# Side-chain replacements in a minibinder against an Enterobacterales SDR family oxidoreductase

Target, the oxidoreductase (possibly a single domain of it): MYEISQQRGRRVIITGANSGTGKEAAKRLAAAGADIIMAVRNEAKGEEACREICQAVSGASLDVRIVDLSSLESVRMFSHQLLREGRPVDLLVNNAGIMAPPRRELTADGFELQFATNFLGHFALTNLLLPLLLEAKNPRVTTMTSSAAMMGNIRFDDLHCERSYKPIAAYAQSKLACLLFANQLGHIAKTRHWPLLSTSAHPGHTRTNLQTSGPNLGTASTRKN

Starting minibinder, 89 residues: DDDDDDDDDEVEKFFTYMLFLFISLLLPDNSEVMEKYKEKFKSAKPSEGKDVFKEFLNDPDFKELVKKNSDVKDLIKLHIKYIKEFISS

In silico complex, binder last:
């Protein structure tokens, strides 16, 4: 039997914390005493989710902040504010995502929307916050993937689907990029002897791991009881 | 074997290009050196991506651009250090 360990004094950033897996993670970590930044695109939905968690969790520490992961400038501004504050980040949950819009869309940065939102935004966010992550004692980055990643390909000659856009294939590509990033960050952390733990997870794994233990979010291995 | 080598090259080009784009977000948009390497990455074969990135990191114009942007200099240096570990592994 596992409990989420005490999280008082820890700063947690969760993207897409207004609904689904992100909201549940915010609720559970807040119940454990963590200071949660709910990084959301829509302020009204973020405030609604914040209010609901505060009603369910006495003493919850939640801070709704706006970031549009499809905009690299938005990610830079969000990250710059945190860098100026200088507080270490103990856990970054790269959770937000979109799935399979029926039509190809480009962001203002010129990137295909799913690739930008699901992968590039989180890639940039993690790298910009790396100084704050490395200041924490036991920092962790958990990047949400999908079982669809196993069916994905990185289309290096058409990353942005200019020749062909198939909604599920573009989704799978974006999630494979997330998986490759989480793995490579973990490799670099080992090589550099950083205390940083980089994990990847998909919805079933992540919910189970978050409910049972933070330390076991690493390689997505199950821990013996 | 050949399939494993080809996959490694493509993954390296992917991450070196993504790290290049990340650095470009921290620096002025209209820089000639950043546009130069954007075009070089677009035309590079997967096997050439690492070499293009090494050329970029050693370019005197890039180094001068980083010096001029002291607000982000330490962050860029950290990421260059991070990238060099990736490339050399």
């Amino acid at each position: 039997m596992y409990e989420i360990s005490q999280q008082r004094g820890r700063r947690v950033i969760i993207t897409g914390a207004n609904s689904g897996t992100g909201k549940e993670a915010a609720k559970r970590l807040a119940a454990a005493g963590a200071d949660i930044i709910m990084a959301v695109r829509n302020e009204a939905k973020g405030e609604e989710a914040c209010r609901e968690i505060c009603q369910a969790v006495s003493g919850a520490s939640l801070d709704v902040r706006i970031v549009d992961l499809s905009s690299l400038e938005s990610v830079r501004m969000f990250s710059h504010q945190l860098l100026r504050e200088g507080r270490p980040v103990d856990l970054l949950v790269n959770n937000a995502g979109i799935m399979a819009p029926p039509r190809r869309e480009l962001t203002a940065d010129g990137f295909e929307l799913q690739f930008a939102t699901n992968f590039l935004g989180h890639f940039a966010l993690t790298n910009l916050l790396l100084p704050l992550l490395l200041e924490a004692k036991n920092p962790r980055v958990t990047t949400m993937t999908s079982s669809a990643a196993m069916m994905g390909n990185i289309r290096f000659d058409d990353l942005h689907c200019e020749r062909s856009y198939k909604p599920i294939a573009a989704y799978a590509q974006s999630k494979l990029a997330c998986l490759l990033f989480a793995n490579q960050l973990g490799h670099i952390a080992k090589t550099r002897h950083w205390p940083l733990l980089s994990t990847s997870a998909h919805p079933g794994h992540t919910r189970t791991n978050l409910q049972t233990s933070g330390p076991n979010l690493g390689t997505a291995s199950t821990r013996k009881n | 074997d050949d399939d494993d080598d080809d996959d490694d090259d493509e993954v390296e080009k992917f991450f070196t290009y993504m790290l290049f784009l990340f650095i470009s977000l921290l620096l002025p948009d209209n820089s000639e050196v950043m546009e130069k390497y954007k075009e070089k990455f677009k035309s590079a074969k997967p096997s050439e991506g690492k070499d293009v990135f090494k050329e970029f990191l050693n370019d005197p114009d890039f180094k001068e651009l980083v010096k001029k942007n002291s607000d982000v200099k330490d962050l860029i240096k950290l990421h260059i250090k991070y990238i060099k570990e990736f490339i050399s592994s």

The site is mostly helical and hydrophobic. Target Phe115, Phe119, Phe123, Leu180 and Phe181 form a nonpolar surface with the loop residues Ile154, Phe156 and Leu159, and the site extends to target Leu72, Asn127, Pro131 and Arg192. The binder meets it with helices 1 and 5.

All structures and changes in binding described here come from computation, not measurement. Each candidate is compared with the parent sequence, the best design up to that point, and only improvements are carried forward.

## 1. Val11Ile

Binder Val11, in helix 1, only grazes target Phe156. Carrying Val11Ile, the binder is predicted to bind about as well as the parent sequence. Isoleucine makes the same marginal contact, so its extra carbon probably buries little.

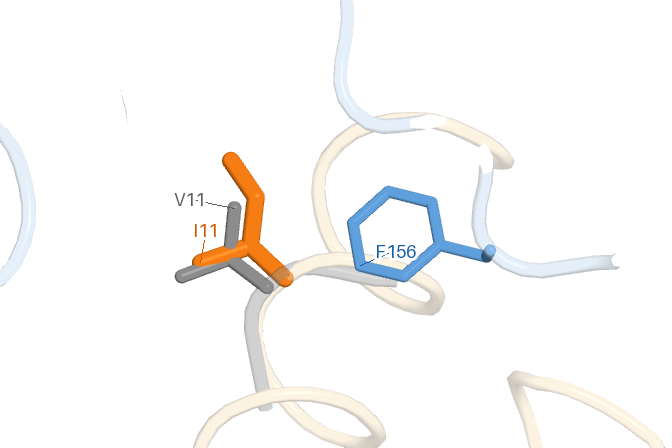
Val11Ile beside target Phe156, with the old side chain in gray, the new in orange and target residues in blue. The close-ups each come from a single predicted structure, whose polar contacts are dashed; the discussion ignores those that don't recur across predictions.

## 2. Phe15Glu

Binder Phe15, in helix 1, rests against target Leu180 and Phe181. In the evaluation, Phe15Glu hurts predicted binding. The candidate has no reliable docked position, plausibly because a carboxylate is costly to bury against nonpolar side chains.

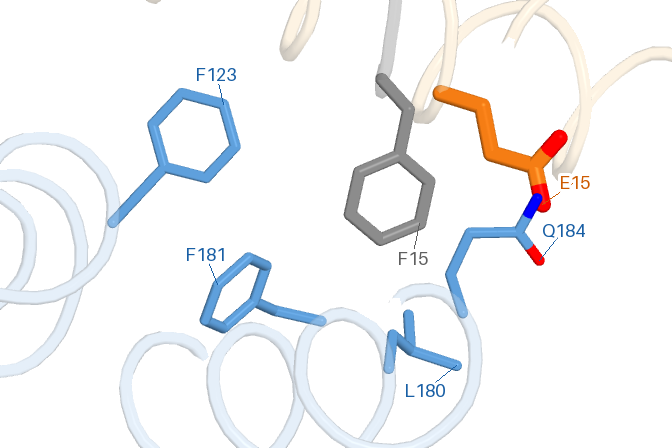
Phe15Glu with target Phe123, Leu180, Phe181 and Gln184.

## 3. Tyr82Ala

Binder Tyr82, in helix 5, lies against target Trp194. Of the parent sequence and the Tyr82Ala variant, neither is predicted to be the better binder. Alanine just brushes target Ile188, and binder Glu85 loses its packing against target Arg192. The ring appears dispensable, although the parent sequence keeps it.

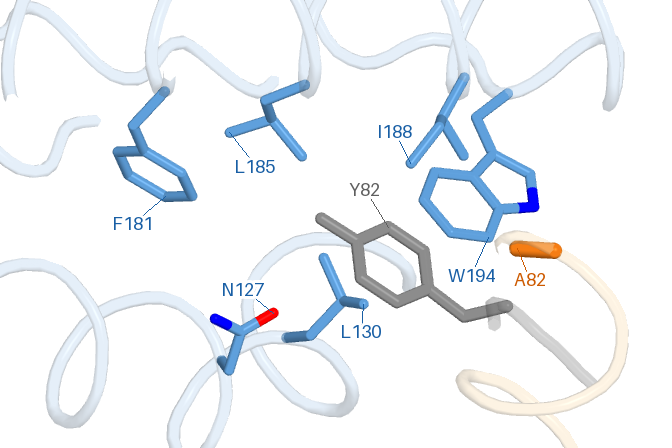
Tyr82Ala with target Leu130, Ile188 and Trp194.

## 4. Phe14Gln

Binder Phe14, in helix 1, sits among target Phe115, Phe119, Ile154, Phe156, Leu159 and Ala177. With Phe14Gln, the binder is expected to be weaker than the parent sequence. Its placement becomes uncertain, and this nonpolar pocket likely offers an amide few hydrogen-bonding partners.

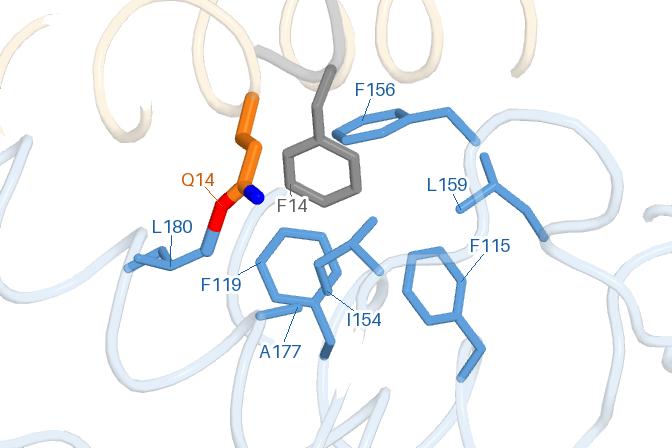
Phe14Gln with target Phe115, Phe119, Ile154 and Phe156.

## 5. Tyr82Thr

Threonine replaces binder Tyr82, the partner of target Trp194. Computed binding is neither helped nor hurt. Thr82 contacts target Ile188 and hydrogen-bonds to target Arg192, while binder Phe86 reaches target His187. These gains may merely offset the lost ring contact: a new hydrogen bond need not improve a design.

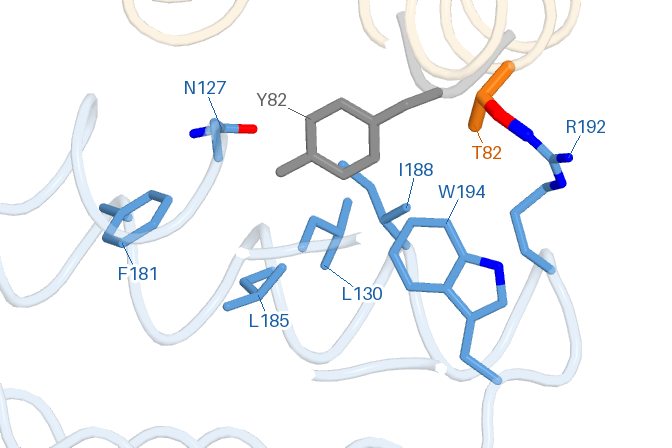
Tyr82Thr with target Ile188, Arg192 and Trp194.

## 6. Phe14Thr + Leu21Phe + Leu75Lys

Binder Phe14 occupies the nonpolar pocket, Leu21 in helix 1 touches target Phe111, and Leu75 in helix 5 touches target Pro131. Of the parent sequence and the triple variant, the better predicted binder is the parent. No dependable bound arrangement emerges. Losing the Phe14 ring is a plausible cause, given Phe14Gln, but the three effects cannot be separated.

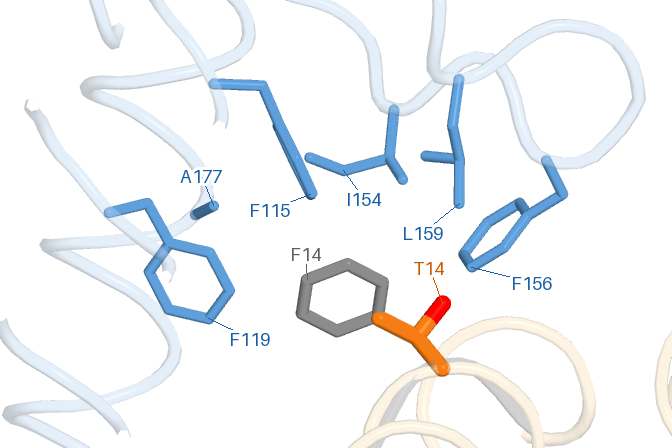
Phe14Thr, with the variant laid onto the parent's pose, among target Phe115, Phe119 and Phe156.

## 7. Glu85Asp

Binder Glu85, in helix 5, lies along target Arg192 and forms a salt bridge with it. Carrying Glu85Asp, the binder is predicted to be stronger than the parent sequence, and the replacement is kept.

Aspartate retains the salt bridge without the packing. In helix 1, binder Lys13 gains target Phe156, binder Phe14 gains target Leu180, and binder Phe15 trades Leu180 for target Ile188. The shorter acid may let the binder settle differently while preserving the charge pair.

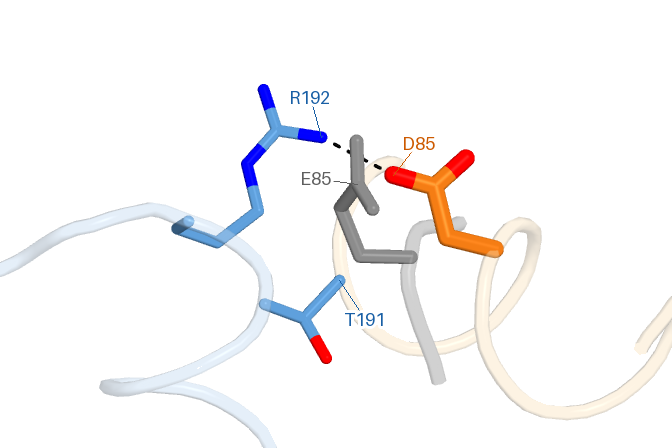
Glu85Asp with target Thr191 and Arg192.

## 8. Phe14His

Binder Phe14 now contacts target Phe119, Ile154, Phe156, Ala177 and Leu180. On evaluation, Phe14His severely hurts predicted binding. The candidate cannot be placed with confidence. Histidine is aromatic but smaller and more polar, which suggests that a ring alone does not satisfy this pocket.

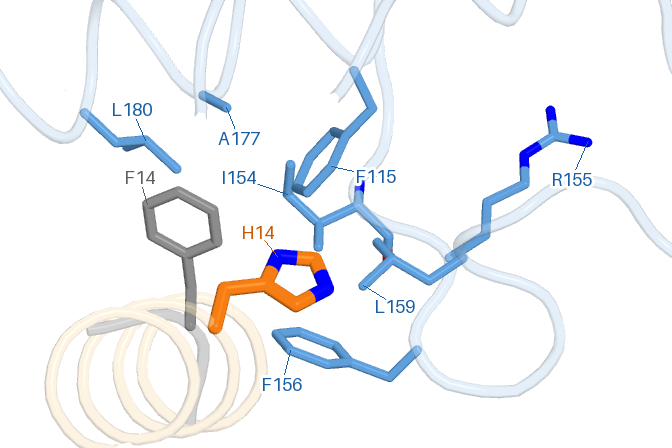
Phe14His, with the variant laid onto the parent's pose, among target Ile154, Phe156 and Leu180.

## 9. Phe14Leu

Leucine replaces binder Phe14 in the same target pocket. Between the parent sequence and this variant, the parent is by far the better predicted binder. The docking is again unresolved. Hydrophobicity alone seems insufficient too, so the pocket probably needs a large, flat and nonpolar side chain.

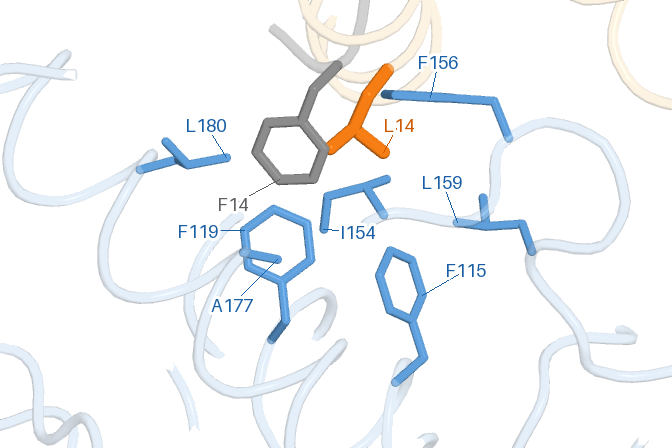
Phe14Leu with target Phe119, Ile154, Phe156 and Ala177.

## 10. Leu25Phe

Binder Leu25, in helix 1, touches target Leu72. With Leu25Phe, the binder is expected to be stronger than the parent sequence, which it succeeds. The ring keeps the Leu72 contact and reaches target Arg76, likely covering surface that leucine cannot. Despite its charge, arginine offers a long, partly flat side chain for aromatic packing.

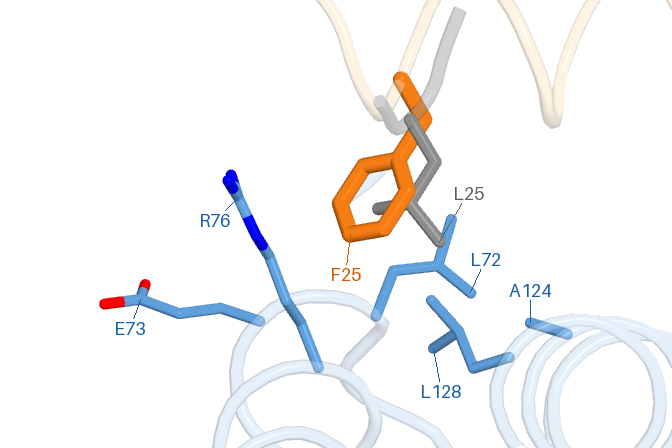
Leu25Phe with target Leu72, Glu73 and Arg76.

## 11. Met18Ala

Binder Met18, in helix 1, nestles against target Phe115, Phe119 and Phe123. Met18Ala hurts modelled binding. Alanine still meets target Phe119 and Phe123 but loses Phe115, and the binder shifts on the target. Methionine's long, flexible chain probably fills space between these rings that a methyl group leaves empty.

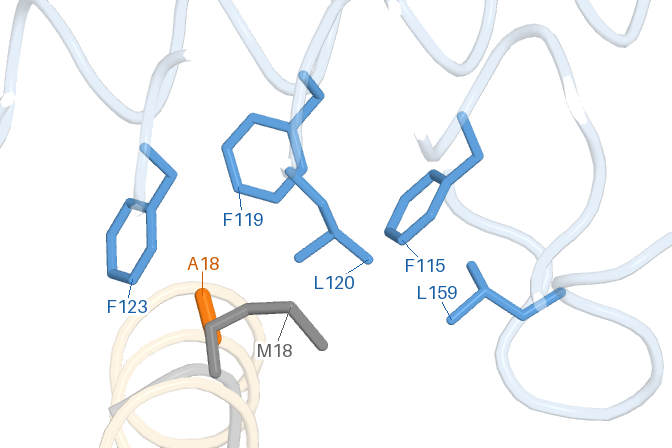
Met18Ala with target Phe115, Phe119 and Phe123.

## 12. Phe15His

Binder Phe15 now touches target Phe123, Leu180, Phe181 and Gln184. Of the two sequences, parent and Phe15His, the parent is predicted to bind better. Histidine retains only the polar Gln184, and binder Leu19 loses target Phe123. The more polar ring appears a poor match for this hydrophobic patch.

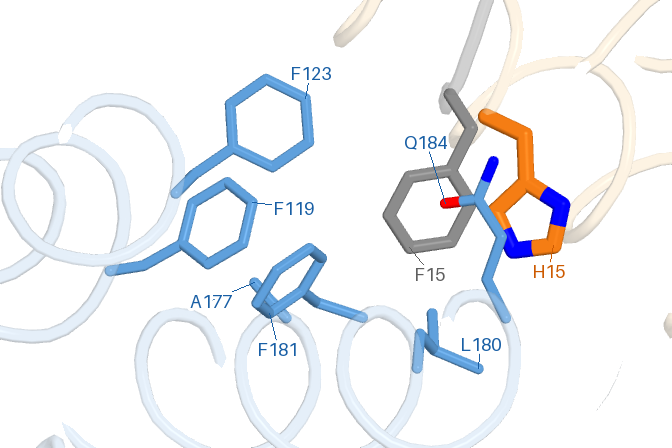
Phe15His with target Phe123, Leu180, Phe181 and Gln184.

## 13. Lys81Asp

Binder Lys81, in helix 5, makes only glancing contact with target Arg192. Carrying Lys81Asp, the binder is computed to be stronger than the parent sequence, and the replacement goes forward. Asp81 forms a backbone hydrogen bond with Arg192. Exchanging a positive charge for a negative one near the arginine may also relieve repulsion.

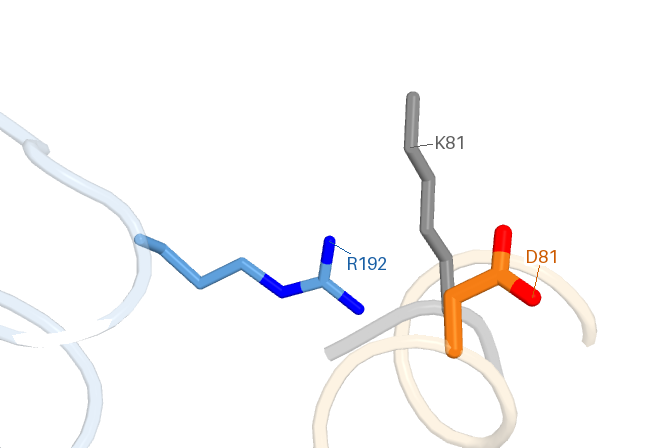
Lys81Asp with target Arg192.

## 14. Phe15Ser

In this parent sequence, binder Phe15 contacts target Phe123, Phe181, Gln184 and Ile188. Evaluation of Phe15Ser shows a large loss of predicted binding. Serine scarcely reaches Gln184, and although binder Phe14 gains target Leu180, that apparently cannot make up for the missing nonpolar bulk.

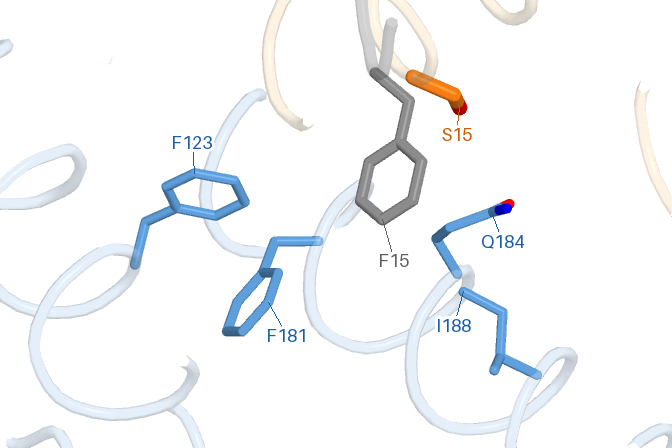
Phe15Ser with target Phe123, Phe181, Gln184 and Ile188.

## 15. Asp81Pro

Proline replaces binder Asp81, which has the backbone hydrogen bond with target Arg192. Of the parent sequence and the variant, the better predicted binder is the parent. Pro81 has no lasting target contact. Binder Leu21 and Phe25 gain target Phe111, while Phe25 loses target Arg76. Proline removes the charge and the hydrogen bond, and may also distort helix 5.

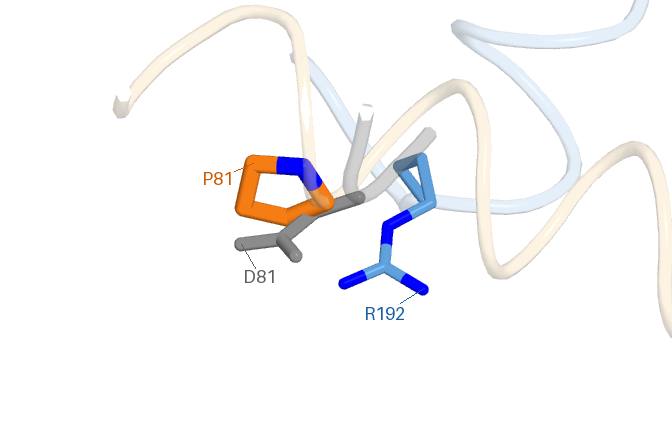
Asp81Pro with target Arg192.

## 16. Asp7Glu + Leu19Tyr + Leu75Val

In binder helix 1, Asp7 has no stable target contact and Leu19 touches target Phe123; in helix 5, Leu75 touches target Pro131. Carrying all three replacements, the binder is predicted to be stronger than the parent sequence, and all are kept.

Tyr19 stays against Phe123, while neither Glu7 nor Val75 steadily engages the target. Binder His79 gains target Leu130 but loses a hydrogen bond to target Asn127, binder Leu78 loses Leu130, and binder Phe14 loses target Phe156. Aromatic pairing by Tyr19 could contribute, but no replacement is tested alone and the contacts do not clearly explain the gain.

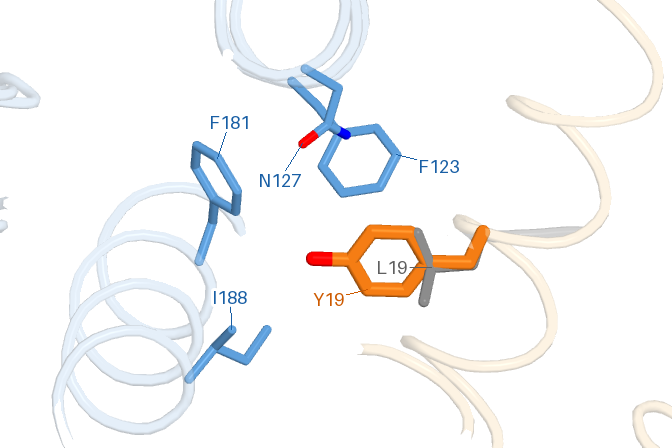
Leu19Tyr with target Phe123, Asn127, Phe181 and Ile188.

## 17. Val72Phe

Binder Val72 lies in a loop, without persistent target contact. Val72Phe neither helps nor hurts predicted binding, so valine stays. The ring reaches target Arg76, His80, Leu83 and Leu128, and binder Phe14, Phe25 and Leu26 gain target Phe156, Glu73 and Arg76, respectively. Why the larger interface brings no benefit is unclear, though ordering a loop may carry a cost.

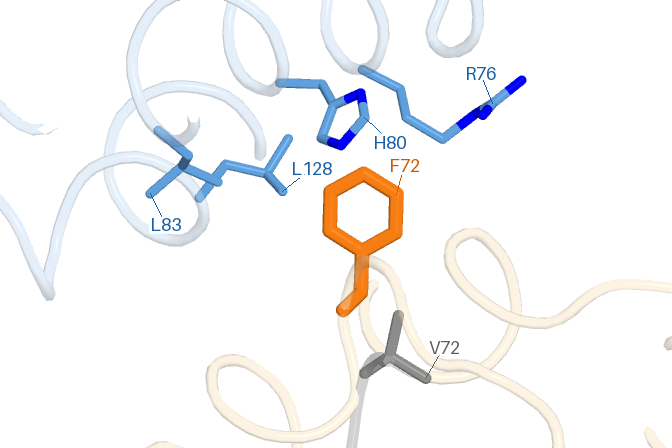
Val72Phe with target Arg76, His80, Leu83 and Leu128.

## Final design and target preferences

The best design is candidate 16, which differs from the start by Asp7Glu + Leu19Tyr + Leu25Phe + Leu75Val + Lys81Asp + Glu85Asp. It is predicted to bind far better than the starting design, and its interface is modelled with confidence.

Final sequence: DDDDDDEDDEVEKFFTYMYFLFISFLLPDNSEVMEKYKEKFKSAKPSEGKDVFKEFLNDPDFKELVKKNSDVKDVIKLHIDYIKDFISS

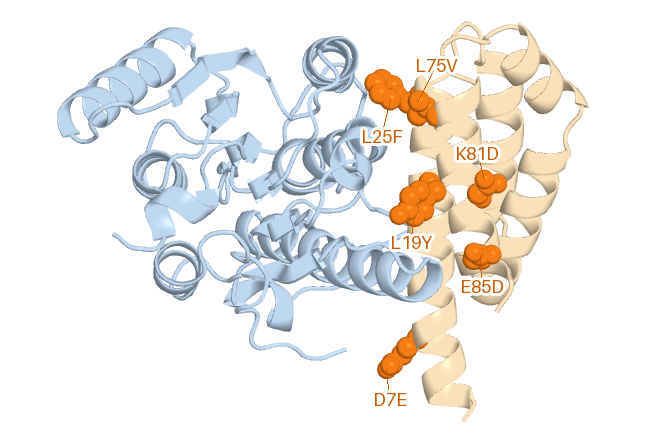
The final complex, with the target in pale blue, the binder in pale orange and side chains that differ from the start as orange spheres.

The predictions favor a bulky hydrophobic face on binder helix 1. It has phenylalanine at 14 in the pocket around target Phe119, Ile154 and Ala177, phenylalanine at 15 against target Phe123 and Phe181, and a long nonpolar side chain such as methionine at 18. At binder position 25, phenylalanine is preferred to leucine and spans target Leu72 and Arg76. Binder Phe22 and His79 also meet the target around Asn127 in the final model, but neither is varied.

On binder helix 5, the predictions favor aspartate at 81 and 85 near target Arg192, although of these two only Asp85 keeps a direct contact in the final model. Binder position 82 tolerates alanine or threonine, and added bulk at 11 or 72 brings no predicted gain. The predictions argue against smaller or more polar residues at 14 and 15, including even leucine at 14, and against alanine at 18 or proline at 81.